The target is a Roadblock/LAMTOR2 domain-containing protein from the archaeon Nitrosarchaeum sp., possibly a single domain of a longer chain. Its binding site lies mainly on two helices, one near each end of the sequence, with contributions from nearby loops and a strand.

Target sequence: MISYDEICEVLLRVDPSIRYVGILDGEKITFRKRTGLYSLLNTSENVKSATHALMRWQSRRVFAAKFGMPLYAMAEYKLIKRVTMQLKGNVILLVSMDKDAPHDKIIKKLLKIKEKLSTDT

The binder is a nanobody of 118 residues.

Starting sequence: EVQLQASGGGLVQPGGSLRLSCAASGINVGNNVMSWYRQAPGKQREVVATISPNVPPVYQDSVEGRFTISRDMAKNTVYLQMNSLKPEDTAVYFCNAFVSSPGFSDYWGQGTQVTVSS

The two are predicted to dock like this:
């Protein structure tokens, strides 16, 4: 059975422009980051960031009956891009990438991998 | 002790094919995240393909459709089938195992040279 650490590493290897992959499951965050990269956020900030991403995700589900379930959300900053997806249940996947990352291509690959993980119950 | 032995490199003409092998000991290739990386002269090492339990293989865009990563559990070996080779595929290819327990460890094999030239 693939672990959250292994999922993070696989997803980190999808594209060289990915900086960080994190999984928030309840109170626990599991993450991997690009080797040799200085983190923009410390451990406390990463937990806070992931918790806020979960809160925003729950907010987006309010209109799911009208719009369907959200597939992903993206925020583009001057320095990075950040993508949020629901992995399963209340488990949130958070991916950050370089500001010039090919986010459309990356997101398509991430969604395909996520679908395969959900069919493995 | 984890050991990875990469082999199968060589000189081929454009359009040719090669199959790289990575024989592993000290780990099970079916239970771990296994990758092929490559490094061309003067460039950074880059991931080419990744295979892991219960997840479809992941490929770098430039090789998708031409390269296939696979594994043989009985031989404890990971393969990279490289078809329709191009001069830009010229590099030293490295096998990698990511082991998440205990702690996080990457294990690397010796490189195998692939040269695509007329």

Residues are numbered sequentially along each chain, without an antibody numbering scheme. Every structure and binding outcome described here comes from computation, not measurement.

The starting nanobody meets the target with its three variable loops, CDR1 to CDR3, and part of its framework. Each candidate mutates the working design, the best nanobody so far, and is compared with it.

## Candidate 1: V55I, P56F and N96Q

Together, V55I, P56F and N96Q are predicted to diminish binding. In the working design, CDR2 residues V55 and P56 rest against target I113 and K116, while N96 in CDR3 hydrogen-bonds to target R13. All three replacements are larger, and the candidate cannot be placed reliably on the target. Crowding or a misplaced amide could be responsible, but no single mutation can be blamed.

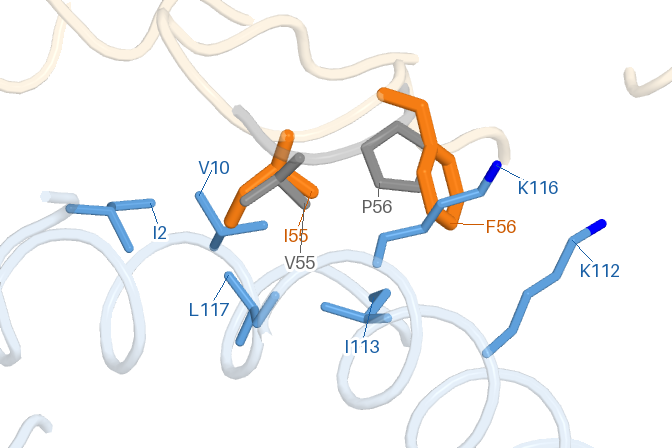
V55I and P56F near target I113, K116 and L117, with old side chains in gray, new ones in orange and target residues in blue. The close-ups each come from a single predicted structure, whose polar contacts are dashed; the text follows the consensus of the predictions, so the two can differ.

## Candidate 2: N31L, S52N and V58K

The combination of N31L, S52N and V58K is also expected to diminish binding. N31 in CDR1 only grazes target E6, and S52 in CDR2 lightly meets target I2 and V10. V58, also in CDR2, makes a firmer nonpolar contact with target V14. A charged lysine seems ill suited to that spot, although the mutations are not separated and the resulting complex is uncertain.

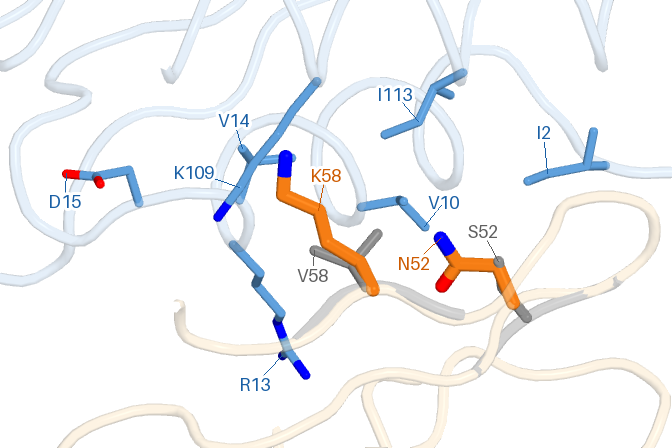
V58K and S52N laid onto the earlier design's pose, near target I2, V10 and V14.

## Candidate 3: N54H

N54H alone is predicted to diminish binding. The CDR2 asparagine sits at the edge of the site, just brushing target M1 and D120. With the bulkier histidine, no dependable binding arrangement emerges, and such faint original contacts do not explain why. The starting nanobody remains the working design.

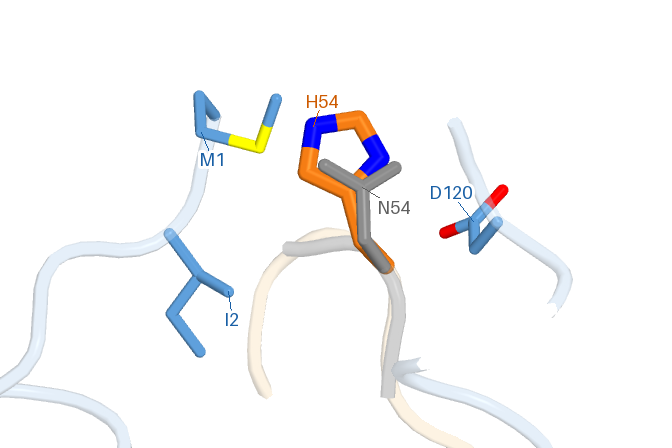
N54H beside target M1, I2 and D120.

## Candidate 4: V33N, V58F and S100R

Predicted binding diminishes with V33N, V58F and S100R. V33 in CDR1 lies against target E6 and V10, where asparagine would offer a polar group in place of a nonpolar one. Phenylalanine adds considerable bulk at the contact with target V14. S100 in CDR3 skims target S3, D5 and E6, an acidic area that might seem to welcome arginine. The complex is too uncertain to disentangle these effects.

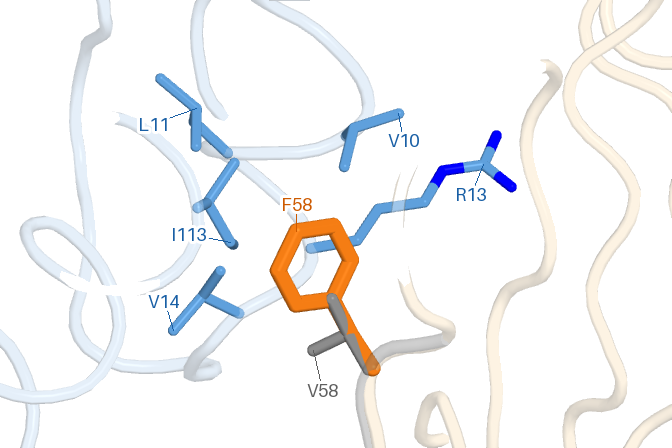
V58F laid onto the earlier design's pose, near target V10, V14 and I113.

## Candidate 5: V58R

On its own, V58R is predicted to diminish binding. It replaces the compact CDR2 valine against target V14 with a long, positively charged side chain, and the model finds no convincing placement. Together with the lysine and phenylalanine candidates, this suggests that the position has little room for large residues, whatever their charge.

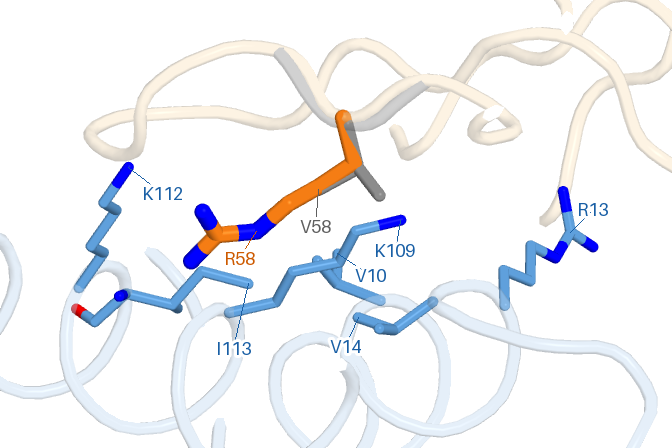
V58R laid onto the earlier design's pose, near target R13, V14 and K109.

## Candidate 6: S35Y

S35Y diminishes binding in the prediction. The small CDR1 serine hydrogen-bonds to target R13, which also contacts binder Y37, N96 and D106. Tyrosine retains a hydroxyl but carries it much farther out, on a bulky ring. The candidate's position on the target is unresolved, plausibly because the ring takes up space that the arginine needs.

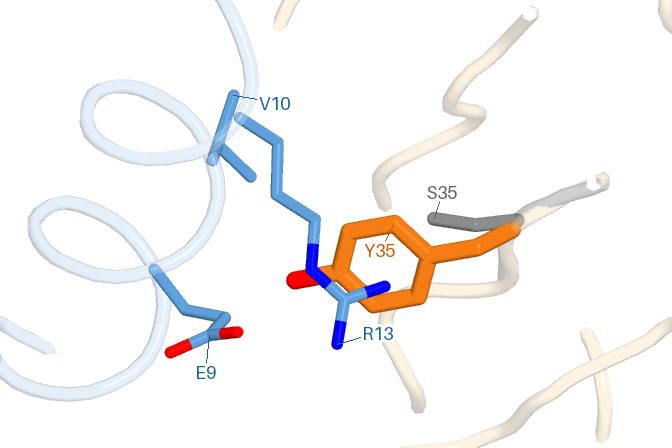
S35Y laid onto the earlier design's pose, near target E9, V10 and R13.

## Candidate 7: F104P

F104P is predicted to boost binding. The CDR3 phenylalanine lies against target D5 and R32, whereas proline only brushes them, so added contact at this position cannot explain the gain. Proline restricts the backbone and may help hold the loop in a suitable shape. This candidate becomes the working design.

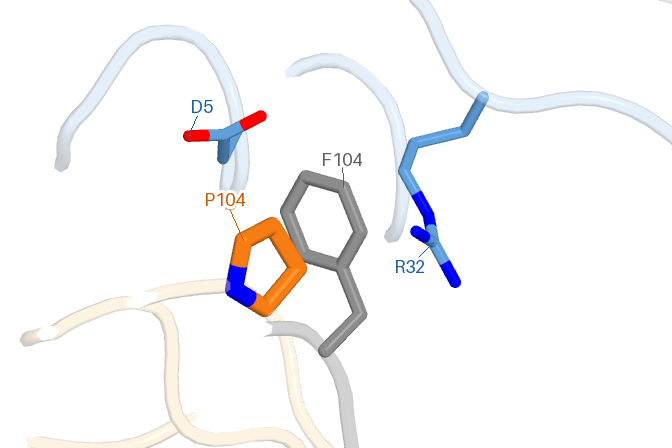
F104P beside target D5 and R32.

## Candidate 8: S35Y with P104

Introduced into the new working design, S35Y is predicted to diminish binding sharply. The serine that hydrogen-bonds to target R13 is again replaced, and again the nanobody cannot be positioned with confidence. A loss in both backgrounds supports the inference that this position needs a small side chain. S35 stays.

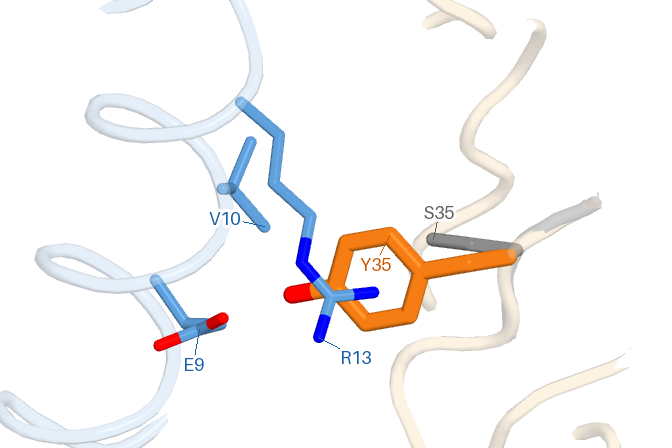
S35Y laid onto the earlier design's pose, beside target R13, E9 and V10.

## Candidate 9: P56D, V58Y and Y59D

P56D, V58Y and Y59D, all in CDR2, are expected to diminish binding greatly. P56 rests against target K116 and Y59 lightly touches target K109, so aspartates might in principle pair with these lysines. However, the candidate also gives up a rigid proline and puts a large ring where V58 meets target V14. No trustworthy complex results, and nearby opposite charges evidently do not guarantee a predicted gain.

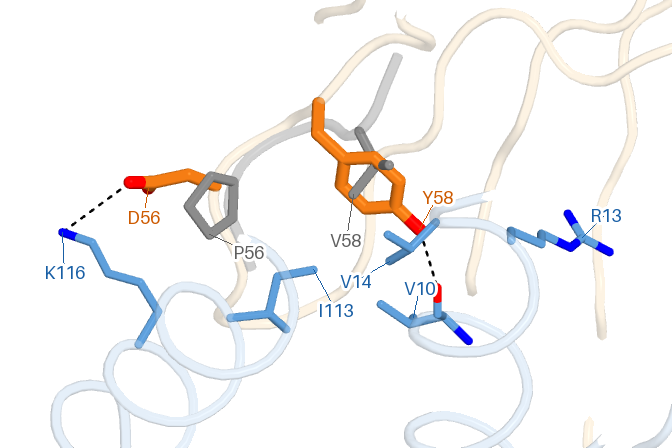
V58Y and P56D near target V14, I113 and K116.

## Candidate 10: P104E

With P104E, modelled binding diminishes. The CDR3 proline makes only glancing contact with target D5 and R32. Glutamate could be attracted by the arginine or repelled by the aspartate, and it also frees the backbone. The predicted structure is too uncertain to show which effect matters, and P104 is retained.

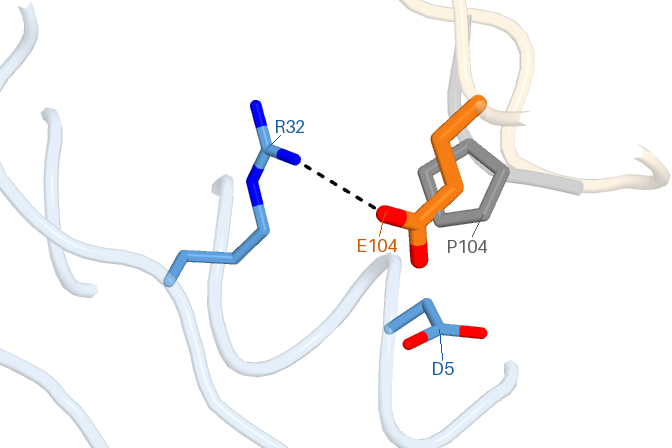
P104E beside target D5 and R32.

## Candidate 11: N31R, V33I and N54H

N31R, V33I and N54H together are predicted to boost binding. In CDR1, I33 keeps the valine's contacts with target E6 and V10 and extends to E9, while R31 has no consistent partner in place of the asparagine's faint contact with target E6. In CDR2, H54 settles against target I2, where N54 had only skirted target K116 and D120.

Elsewhere, binder S35 fits more closely against target R13, and framework residues E46 and V47 reach target P16. Binder V55 loses contact with target I113, binder F98 with target R32, and binder D61 loses its salt bridge to target K109.

Closer packing may explain the gain, but no one mutation can be credited. N54H alone was unfavorable in the starting nanobody, so its effect may depend on context. All three mutations enter the working design.

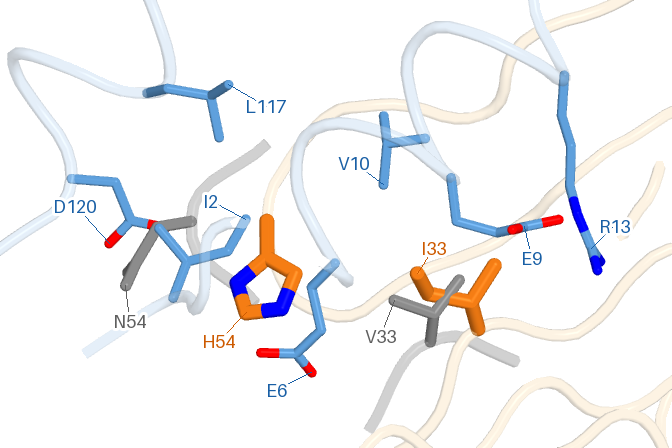
V33I and N54H near target I2, E6, E9 and V10.

## Candidate 12: V55I, Y59F and P104G

V55I, Y59F and P104G are predicted to diminish binding substantially. The nanobody shifts on the target. V55 had rested against target L117, and I55 now also reaches target I2, E6, I7 and V10, with a backbone hydrogen bond to E6. Binder S52 and H54 gain hydrogen bonds to that glutamate too. F59 preserves the backbone hydrogen bond to target K109, while flexible G104 loses the proline's contact with target D5.

Meanwhile, binder I33 loses its packing against target V10, as do binder S35 and Y37 against target R13. The new CDR2 contacts seem to be poor compensation for loosening the center of the interface.

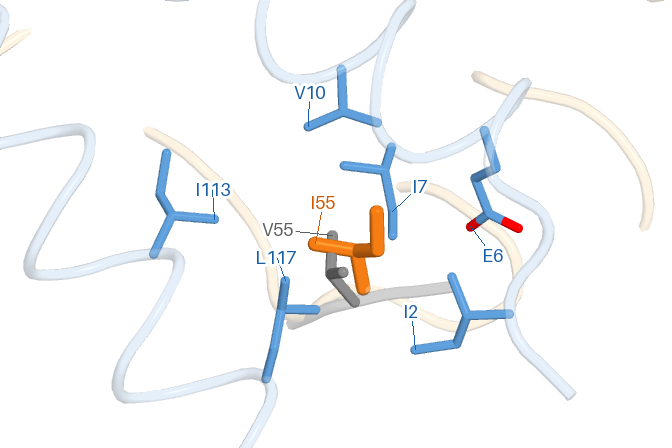
V55I near target I2, E6, I7, V10 and L117, with the old binder laid onto the new pose.

## Candidate 13: F98V

A large drop in binding is predicted for F98V. The CDR3 phenylalanine spreads across target D5, E6 and E9, and with valine no credible complex is found. Even acidic residues present carbon atoms that a broad ring can cover, and valine is probably too short to span them. F98 is kept.

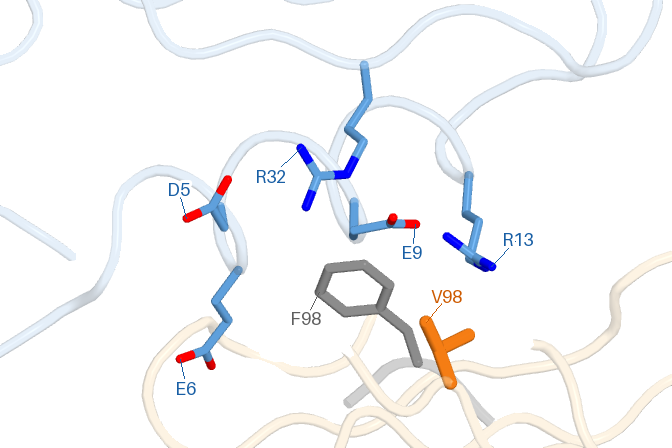
F98V near target D5, E6, E9 and R32.

## Candidate 14: D106E

D106E is predicted to boost binding. The CDR3 aspartate forms salt bridges with target R13 and R32 while lying near the like-charged target E9. Glutamate keeps the bridge to R13, loses the one to R32 and remains near E9. Its extra methylene may allow a better approach to R13, though the contacts alone do not account for the gain. E106 joins the working design.

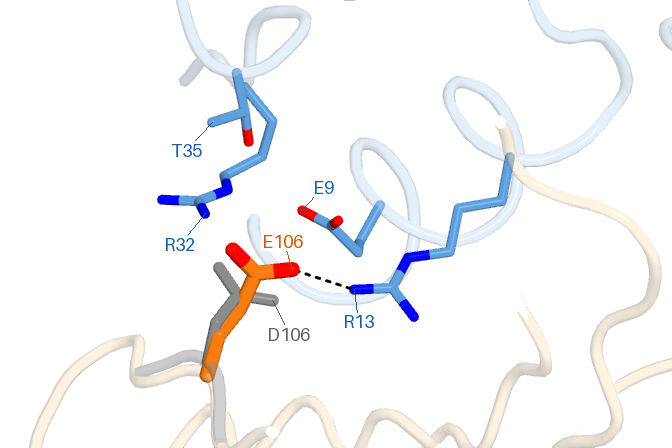
D106E among target E9, R13 and R32.

## Candidate 15: P104E with E106

In this background, P104E is expected to diminish binding markedly. Where proline lightly met target D5 and R32, glutamate places a negative charge near D5. Binder Y37 loses its hydrogen bond to target R13, and binder F98 loses contact with target D5 and E6, although binder V58 gains contact with target I113. Charge repulsion and a looser loop could both contribute, consistent with the earlier result for this mutation.

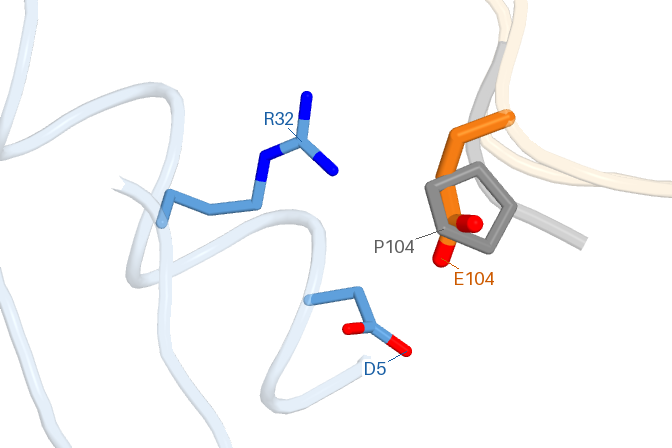
P104E next to target D5 and R32.

## Candidate 16: I33V, P104N and E106D

I33V, P104N and E106D strongly diminish predicted binding. V33 still meets target E6 and V10 but no longer reaches E9. N104 hydrogen-bonds to target D5, which proline only grazed, and D106 retains the salt bridge to target R13 and the proximity to E9.

Binder H54 gains packing and a hydrogen bond with target D120, but binder E46 and V47 lose target P16, and binder T50 loses target R13. The new hydrogen bonds apparently do not offset the lost packing and proline, although each mutation's share is unknown.

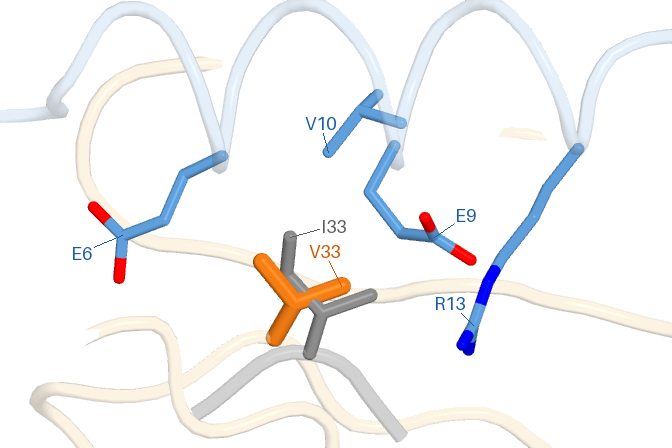
I33V near target E6, E9, V10 and R13.

## Candidate 17: N28I

N28I leaves predicted binding essentially unchanged. Neither asparagine nor isoleucine at this CDR1 position makes a lasting contact with the target, so the added nonpolar surface has no apparent partner. The working design keeps N28.

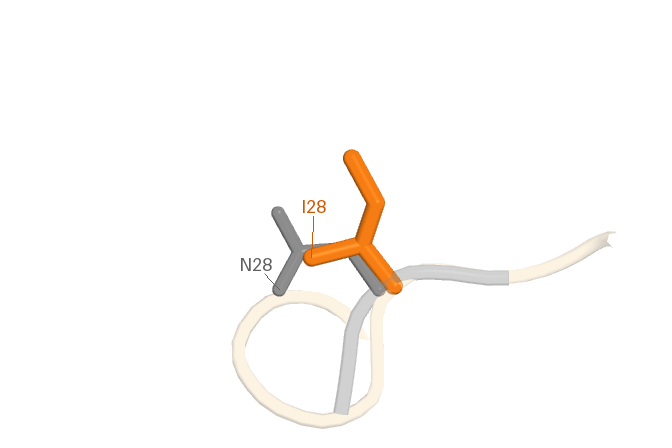
N28I, with no target residue close enough to be drawn.

## What the predictions favor

The best design overall is candidate 14, which carries N31R, V33I, N54H, F104P and D106E. It is predicted to bind far better than the starting nanobody, and its interface is modelled with confidence.

Final sequence: EVQLQASGGGLVQPGGSLRLSCAASGINVGRNIMSWYRQAPGKQREVVATISPHVPPVYQDSVEGRFTISRDMAKNTVYLQMNSLKPEDTAVYFCNAFVSSPGPSEYWGQGTQVTVSS

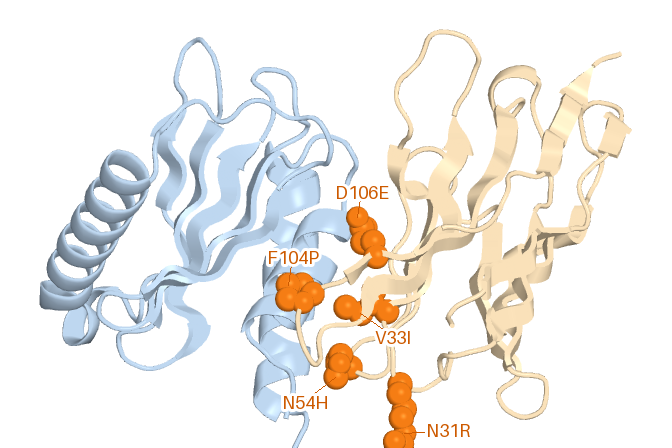
The whole final complex, with the target in pale blue, the binder in pale orange and side chains that differ from the start as orange spheres.

The predictions favor a binder that surrounds target R13. Binder S35, Y37 and N96 supply hydrogen bonds, V47 and T50 add packing, and E106 provides a salt bridge, with glutamate preferred to aspartate. Beside this center, binder I33 covers target E6, E9 and V10, and the broad ring of F98 spans target D5, E6, E9 and R32. Proline is the favored residue among those tried at binder position 104, perhaps for its effect on loop shape.

Compact nonpolar side chains suit the neighboring surface: binder V55 against target I113 and L117, P56 against target K116, and V58 against target V14. At the margins, binder H54 meets target I2 and E6, framework residues rest against target P16, and acidic framework residues D61 and E64 pair with target K109, with D61 also reaching target K105.

The predictions argue against bulk at binder positions 35 and 58, shrinking F98, and placing glutamate at position 104 near target D5. They also disfavor gaining peripheral contacts at the expense of the close fit around target R13.